Minibinder variants against a Sphingomonas gene transfer agent protein

The target was a gene transfer agent protein from Sphingomonas. Its binding site lay across beta strands and their neighboring loops, a surface mixing hydrophobic side chains with polar and acidic ones.

Target sequence: MATSAKEAVEAAIYEALSSSVTVARVYQDVPEDAPYPLVIIGDMSSARLPGKEPSRDRIVTVHIITLVEASERAPLLALLAQVDAALDGETLHQPGWTIVGAFENDDAVLGDDGDYSGVSIFSFVALEG

Starting sequence of the 63-residue minibinder: SIERLARRARRLLRENPEIGREFRERYPDKFEERDPLTFFIYFLRFFQDSPPEFREFIRERLR

The two are predicted to dock like this:
């Protein structure tokens, strides 16, 4: 069974973040006791590229979630910058796919418990071949 | 955003006329494509079909 665009993009993101983000563990599925700081590959949605030809090519929108334990914004902003640098404008490869990511936006939210979380949104063009 | 990457890709084709000519030969009507996403898709297809050393040159300039 051939890898889907979403599967290829998730794998490519995991590899890029794992190699470039040195201060946090990267998860697709978060263990209950995962230590902070951490980065989560969150929601993914996909859409067809323009054109009428049948293909498995997609644009995949991904939410990357960042969590830090500190109440100060500086550690979160630093982690967001690492995520951005790892993915924005980067040509990522998986067998049978060409993937390029583009930063869309990020935001930081102070939670009720005093923990800071961030969300980064990226769009990936994923072309099979 | 994709628009920024498309602008960089178009600049790369302009600044390297030999590459731009190859792109234009393969996709004659896409060199002037105004929609950034559509242009970038064809640029990436051109990238996929390029030799490995060529792809590395493009990758370094696209970033």
């Amino acid at each position: 069974m051939a890898t889907s665009a979403k599967e290829a993009v998730e794998a490519a993101i995991y590899e890029a973040l794992s190699s470039s983000v040195t201060v946090a563990r990267v998860y697709q599925d978060v263990p209950e006791d995962a230590p902070y700081p951490l980065v989560i590959i969150g929601d993914m949605s996909s859409a067809r590229l323009p054109g009428k030809e049948p293909s498995r090519d997609r644009i995949v929108t991904v939410h990357i979630i960042t969590l830090v334990e500190a109440s100060e914004r500086a550690p979160l902003l630093a982690l967001l910058a690492q995520v951005d640098a790892a993915l924005d404008g980067e040509t990522l490869h998986q067998p049978g796919w060409t993937i390029v990511g583009a930063f869309e936006n990020d935001d930081a939210v102070l939670g009720d418990d005093g923990d800071y979380s961030g969300v980064s949104i990226f769009s990936f063009v994923a072309l099979e071949g | 955003s994709i628009e920024r990457l498309a602008r960089r890709a178009r600049r790369l084709l302009r600044e390297n006329p030999e590459i731009g000519r190859e792109f234009r030969e393969r996709y004659p009507d896409k060199f002037e494509e105004r929609d950034p996403l559509t242009f970038f898709i064809y640029f990436l297809r051109f990238f996929q079909d390029s030799p490995p050393e060529f792809r590395e040159f493009i990758r370094e300039r696209l970033r």

All structures and outcomes here were computed, and none was confirmed by experiment.

In the starting design, the binder's Ser1 formed a backbone hydrogen bond with target Phe103. On helix 1, Ile2 and Leu5 rested against target Ala102, while Arg4 formed a salt bridge with target Asp88. Helix 3 ran across the site from target Pro50 to Thr98, and the binder's C-terminal end met target Glu90 and Thr91. Each design was built on, and compared with, the best one up to that point, called the parent.

Design 1. Given leucine 37 to methionine and phenylalanine 47 to tyrosine, predicted binding to the target rose sharply. Both positions lay on helix 3. Met37 kept leucine's contact with target Pro50 and also reached target Ile59, while Tyr47 stayed against target Thr91 and Thr98 and added His93. A flexible chain may have suited the hydrophobic patch, and a hydroxyl-bearing ring the polar one, but their contributions could not be separated. Both substitutions were carried forward.

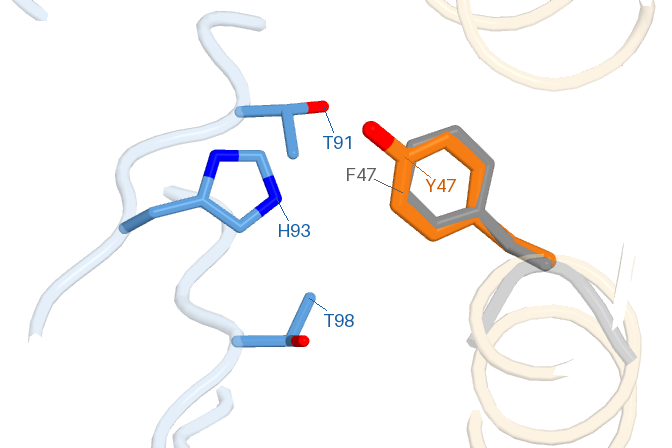
Phenylalanine 47 to tyrosine, with the old side chain in gray, the new one in orange, and target Thr91, His93 and Thr98 in blue. Dashes in these pictures mark polar contacts in a single prediction; the discussion ignores those that don't recur across predictions.

Design 2. The modeled interaction between the target and the variant with arginine 4 to serine and glutamine 48 to lysine suffered badly. In the parent, Arg4 paired with target Asp88, and Gln48 on helix 3 hydrogen-bonded to target Thr98 and the backbone of Gly129. The variant could not be placed reliably. Serine lacks arginine's charge, and lysine cannot accept hydrogen bonds as an amide does, so either change may have mattered. The parent was retained.

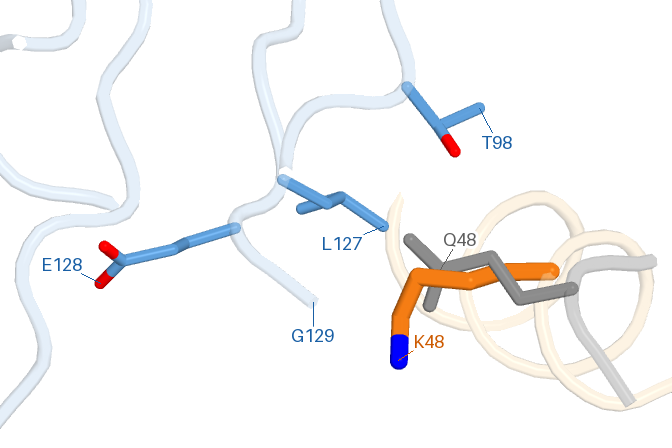
Glutamine 48 to lysine, beside target Thr98, Leu127, Glu128 and Gly129.

Design 3. The model suggested that glutamine 48 to asparagine, with leucine 62 to isoleucine, left affinity lower than before. Asn48 held the hydrogen bond to target Thr98 but lost the one to Gly129, plausibly because it was a carbon shorter. On helix 4, Leu62 had only grazed the target, and Ile62 made no lasting contact. The binder's Arg45 also let go of target Leu127 and the Glu128 backbone. Neither substitution was kept.

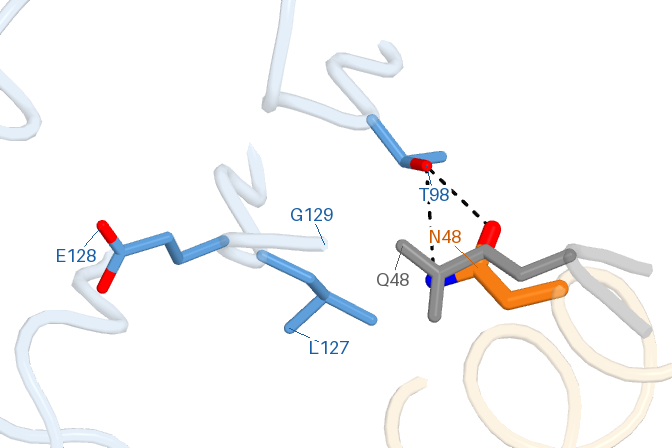
Glutamine 48 to asparagine, beside target Thr98, Leu127, Glu128 and Gly129.

Design 4. When aspartate 35 to asparagine was applied, contact with the target was predicted to weaken greatly. Asp35 sat in a loop just before helix 3 and merely brushed target Pro50, yet the variant had no dependable bound arrangement. So slight a contact did not explain the result, though the carboxylate may have helped organize the start of the helix. Asp35 stayed.

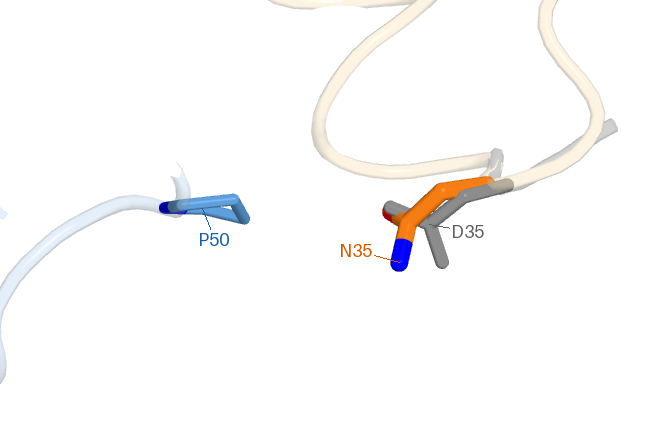
Aspartate 35 to asparagine near target Pro50, with the variant overlaid on the parent's pose.

Design 5. Modeling suggested that leucine 5 to tyrosine and leucine 44 to tryptophan loosened binding considerably versus the parent. Leu5 had lain against target Gly89 and Ala102, and Leu44, in the middle of helix 3, against target Val100, Val125 and Leu127. No convincing complex emerged. Large aromatic rings may have crowded one or both of these close fits, and the leucines were retained.

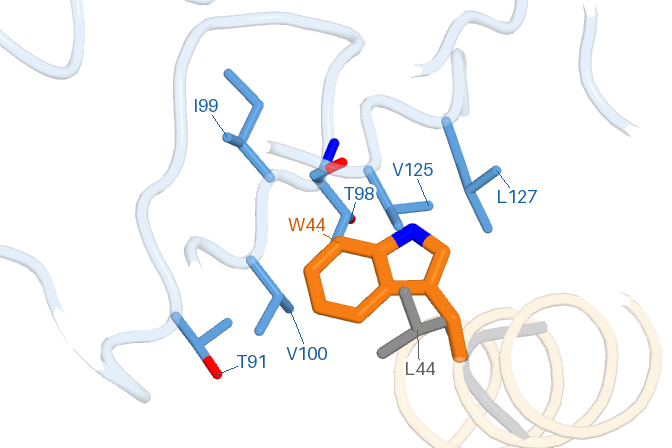
Leucine 44 to tryptophan, overlaid on the parent's pose among target Thr98, Val100, Val125 and Leu127.

Design 6. Given isoleucine 41 to valine, computed binding to the target rose. On helix 3, Ile41 had touched target Leu49 and Pro50, whereas Val41 touched only Leu49. Farther along, the binder's Gln48 gained packing against target Leu127. Trimming one carbon while keeping a branched hydrophobic side chain may have let the helix settle more comfortably. This design became the parent.

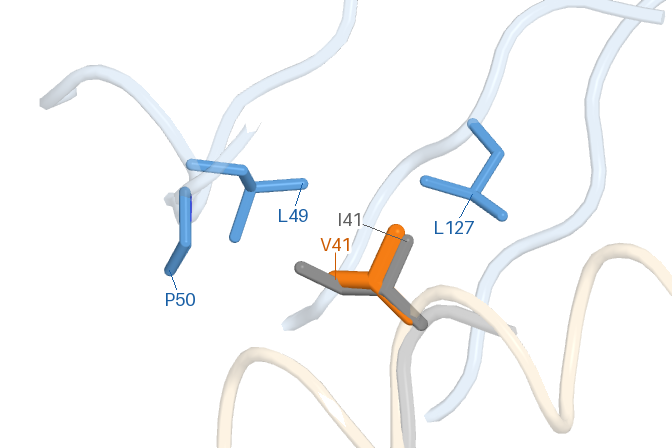
Isoleucine 41 to valine, with target Leu49, Pro50 and Leu127.

Design 7. The predicted interaction between the target and the variant with aspartate 35 to isoleucine and glutamine 48 to leucine suffered heavily. Both substitutions exchanged a polar group for hydrocarbon, removing the loop's charge near target Pro50 and the amide that bonded to target Thr98 and Gly129. The binder's position became too uncertain to assign new contacts, and the loss could not be apportioned. Both substitutions were dropped.

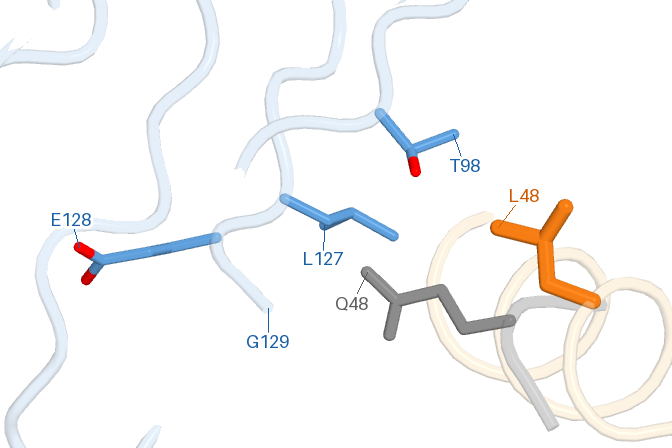
Glutamine 48 to leucine, with target Thr98, Leu127, Glu128 and Gly129.

Design 8. The model suggested that serine 1 to aspartate, valine 41 to proline and arginine 59 to glutamate left affinity far lower than before. Asp1 preserved the backbone bond to target Phe103 but brought a negative charge close to target Glu104. Pro41 still met target Leu49, and Glu59 on helix 4 still met target Thr91. Although Ile2 and Leu5 gained contacts, Arg4 lost its salt bridge, Phe40 left target Val100, and Gln48 left target Leu127. Charge repulsion and a proline within a helix were both plausible causes. The parent stood.

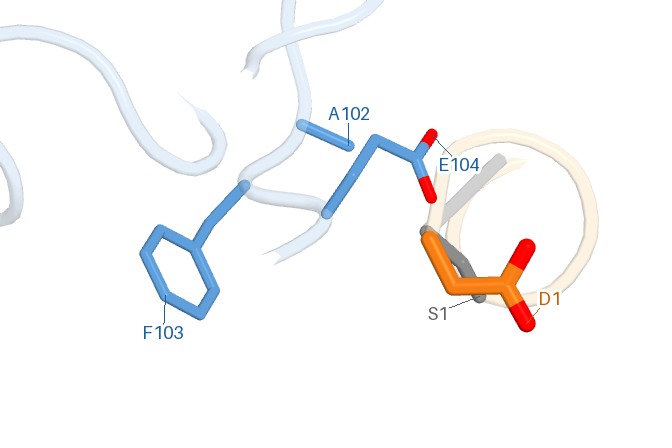
Serine 1 to aspartate, beside target Ala102, Phe103 and Glu104.

Design 9. When isoleucine 2 to phenylalanine, methionine 37 to leucine and arginine 45 to alanine were applied, contact with the target was expected to weaken markedly. Phe2 added target Ser123 to the existing contacts with Ala102 and Val125, while Leu37 kept target Pro50 and Ile59 but missed Leu49. Ala45, on helix 3, gave up arginine's salt bridge to target Asp57. The binder's Leu5, Phe40 and Arg59 also lost packing. The missing charge pair, or displacement by the larger ring, may have contributed. None of these was carried forward.

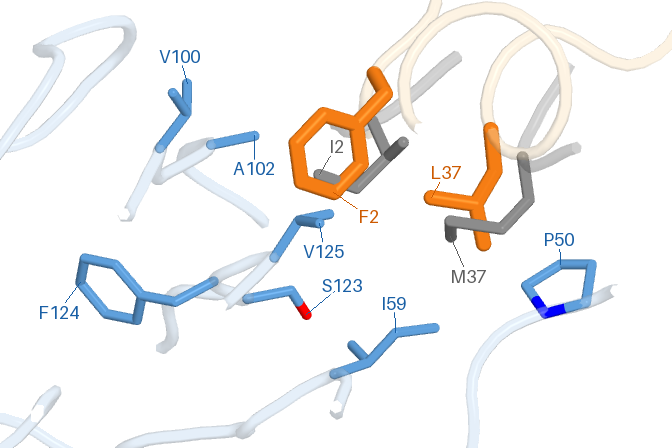
Isoleucine 2 to phenylalanine and methionine 37 to leucine, with target Pro50, Ile59, Ala102, Ser123 and Val125.

Design 10. The modeled complex suggested that methionine 37 to leucine and glutamine 48 to leucine greatly loosened binding versus the parent. Leu37 again fell short of target Leu49. Leu48 lay against target Thr98 and Leu127 but could not reproduce glutamine's hydrogen bonds. The binder's Tyr47 came away from target Thr91 and Thr98, and its Ile2 from target Val125, suggesting a wider disturbance. The parent was kept.

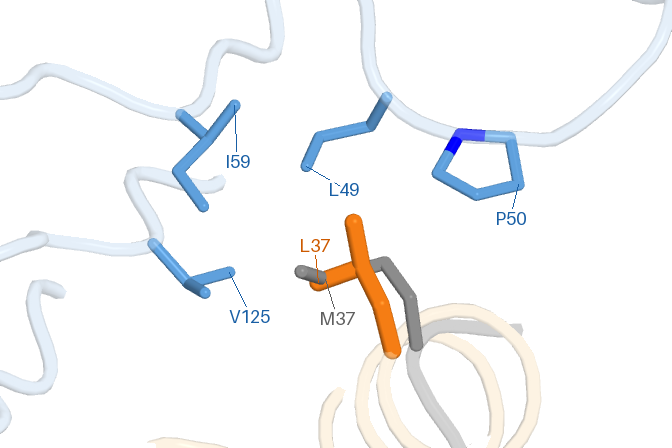
Methionine 37 to leucine, with target Leu49, Pro50, Ile59 and Val125.

Design 11. Given phenylalanine 40 to arginine, predicted binding dropped steeply. From helix 3, Phe40 had covered target Val100 and Val125, and the variant found no well-defined place on the target. Burying a charged group against two valines, which offer it no polar partner, was probably too costly. Phe40 remained.

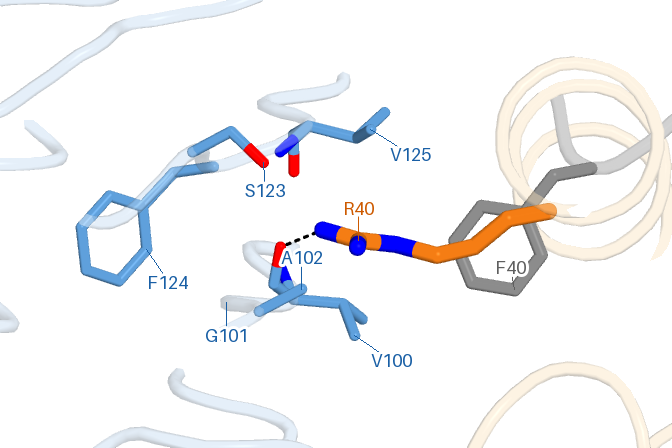
Phenylalanine 40 to arginine, with target Val100, Ala102, Ser123 and Val125.

Design 12. The computed interaction between the target and the leucine 44 to histidine variant suffered severely. Leucine had fitted among target Val100, Val125 and Leu127, while the histidine complex was too uncertain to interpret. A flat, polar ring was presumably a poor match for this aliphatic patch. With position 44 changed alone, this was more direct evidence of its sensitivity than design 5. Leu44 was retained.

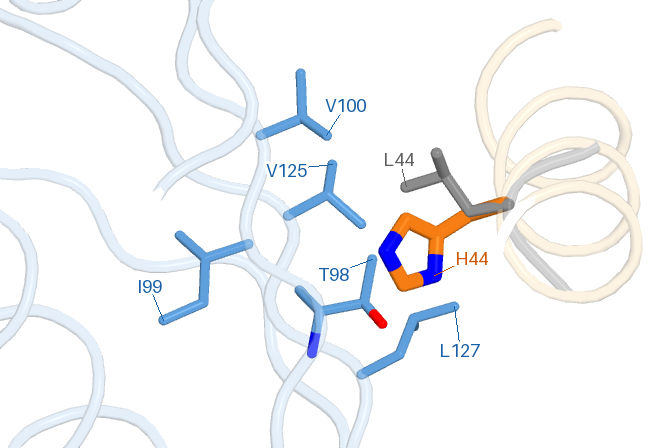
Leucine 44 to histidine, overlaid on the parent's pose beside target Val100, Val125 and Leu127.

Design 13. The model suggested that glutamine 48 to leucine, by itself, left affinity much lower than before. Leu48 touched only target Thr98, losing the hydrogen bonds and the packing against target Leu127. The binder's Tyr47 and Arg59 also lost contacts around target Thr91. The amide therefore appeared to anchor this end of helix 3, and its removal could have sufficed to explain designs 7 and 10. Gln48 stayed.

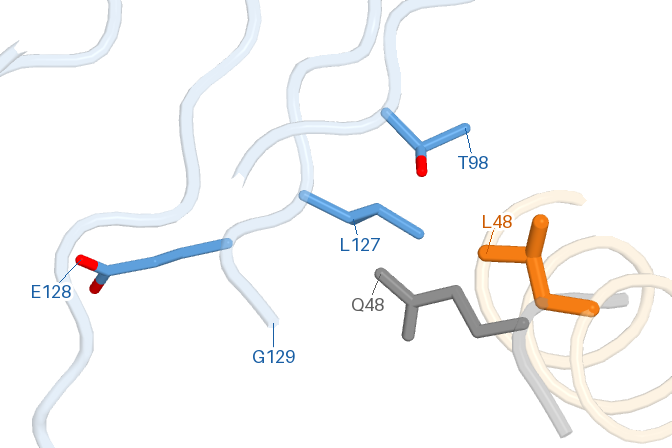
Glutamine 48 to leucine, next to target Thr98, Leu127, Glu128 and Gly129.

Design 14. When arginine 14 to glutamate, methionine 37 to leucine and phenylalanine 54 to valine were applied, contact with the target was predicted to strengthen. Position 14 on helix 1 and position 54 on helix 4 had no persistent target contact before or after. Leu37 this time matched methionine, reaching target Leu49, Pro50 and Ile59. The binder's Gln48 gained a hydrogen bond to the backbone of target Glu128, while Ile2 lost target Val125. The contacts did not reveal which substitution helped. All three passed into the new parent.

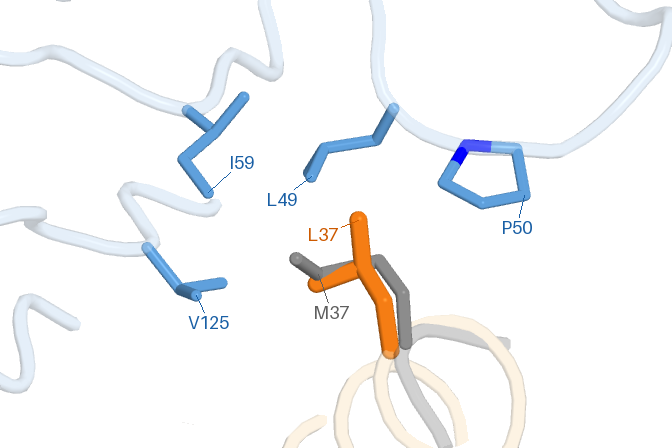
Methionine 37 to leucine, beside target Leu49, Pro50, Ile59 and Val125.

Design 15. Modeling suggested that tyrosine 27 to phenylalanine and aspartate 35 to glycine loosened binding drastically versus the parent. Both lay in binder loop positions, Tyr27 without a regular target partner and Asp35 just skimming target Pro50. No trustworthy placement was obtained. Losing a hydroxyl or gaining a flexible glycine may have unsettled the binder's own shape, and the result agreed with the earlier replacements of Asp35. Neither was adopted.

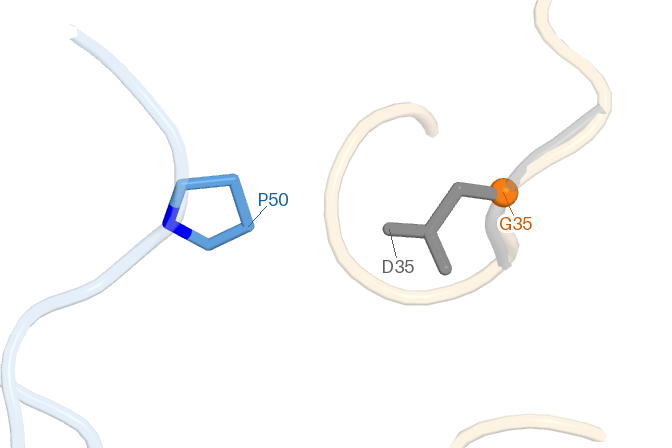
Aspartate 35 to glycine near target Pro50, with the variant overlaid on the parent's pose.

Design 16. Lysine 30 to arginine, valine 41 to isoleucine and glutamine 48 to lysine made predicted binding weaker. Loop position 30 stayed out of the interface. Ile41 regained target Pro50, but Lys48 only rested on target Thr98, without glutamine's hydrogen bonds or its contact with Leu127. The binder's Leu5 picked up target Gly89, while its Leu37, Thr38 and Leu44 each lost packing. Designs 6 and 13 made positions 41 and 48 both likely contributors. The parent was unchanged.

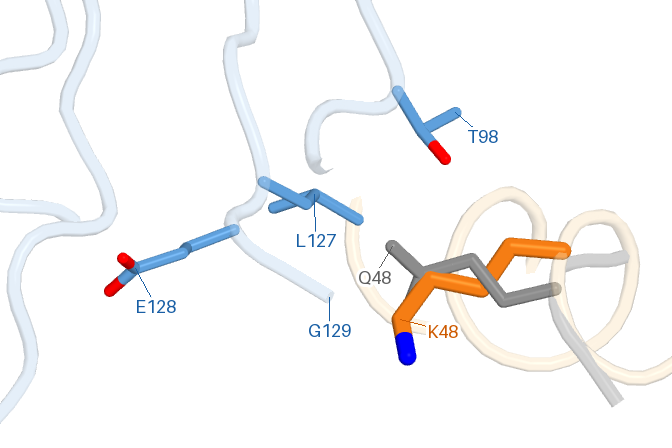
Glutamine 48 to lysine, with target Thr98, Leu127, Glu128 and Gly129.

Design 17. Given leucine 5 to alanine, phenylalanine 40 to arginine and leucine 44 to phenylalanine, modeled binding dropped a long way. The substitutions shortened the side chain facing target Ala102 and brought a charge and a rigid ring to the patch around target Val100 and Val125. The binder could not be positioned with any certainty. Arg40 alone had been enough for such a loss in design 11, so little could be inferred about the other two. None was kept.

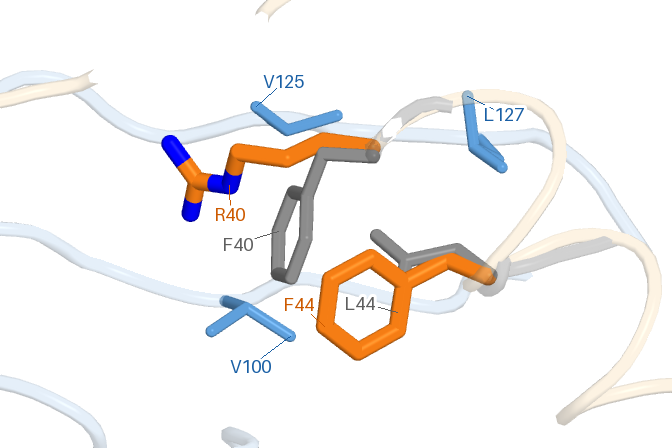
Leucine 44 to phenylalanine and phenylalanine 40 to arginine, overlaid on the parent's pose with target Val100, Val125 and Leu127.

Design 18. The predicted interaction between the target and the arginine 63 to leucine variant suffered greatly. At the binder's C terminus, Arg63 had lain against target Glu90 and formed a salt bridge with it. Leu63 met target Val100 instead, while the binder's Arg45 and Arg59 lost their packing against target Leu127 and Thr91, respectively. The new hydrophobic contact apparently could not replace the charge pair. Arg63 was retained.

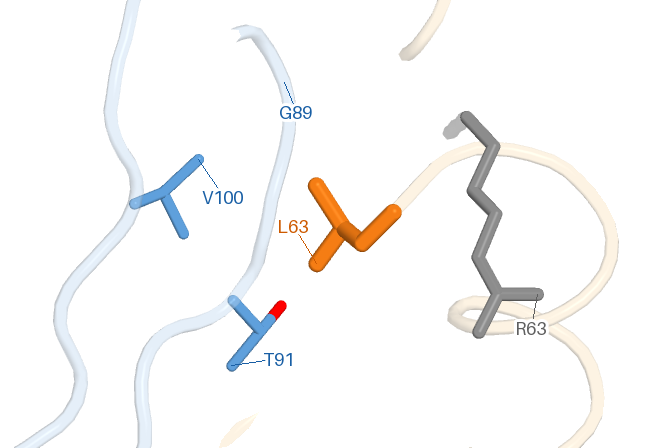
Arginine 63 to leucine, with the parent overlaid on the variant's pose beside target Gly89, Thr91 and Val100.

Design 14 ranked best overall, far above the start and with a confidently predicted interface. It differed from the start by arginine 14 to glutamate, isoleucine 41 to valine, phenylalanine 47 to tyrosine and phenylalanine 54 to valine, position 37 having returned to leucine.

Final sequence: SIERLARRARRLLEENPEIGREFRERYPDKFEERDPLTFFVYFLRFYQDSPPEVREFIRERLR

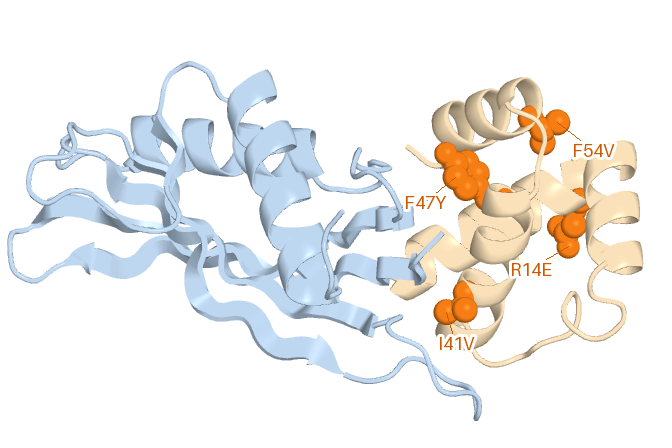
The whole final complex, with the target in pale blue, the binder in pale orange, and side chains that differ from the start as orange spheres.

The predictions favored a binder whose helix 3 presented a closely fitted hydrophobic face: Phe40 and Leu44 over the patch formed by target Val100, Val125 and Leu127, leucine or methionine at 37 by target Pro50 and Ile59, and valine in preference to isoleucine at 41 by target Leu49. Gln48 appeared to have the length and amide chemistry to bond to target Thr98 and the backbone of Glu128 and Gly129. The best design also held Tyr47 against target Thr91 and Thr98, and aliphatic Ile2 and Leu5 against target Ala102, though none of these was varied alone.

Around that center, the predictions favored arginines facing the target's acidic residues, most clearly Arg63 with target Glu90 and, on evidence from combined substitutions, Arg4 with target Asp88 and Arg45 with target Asp57. They also favored keeping the binder's Asp35 despite its minimal contact. They weighed against arginine at 40, histidine at 44 and loss of the glutamine at 48, and less certainly against large aromatics at 2, 5 or 44, proline within helix 3, and a negative charge beside target Glu104.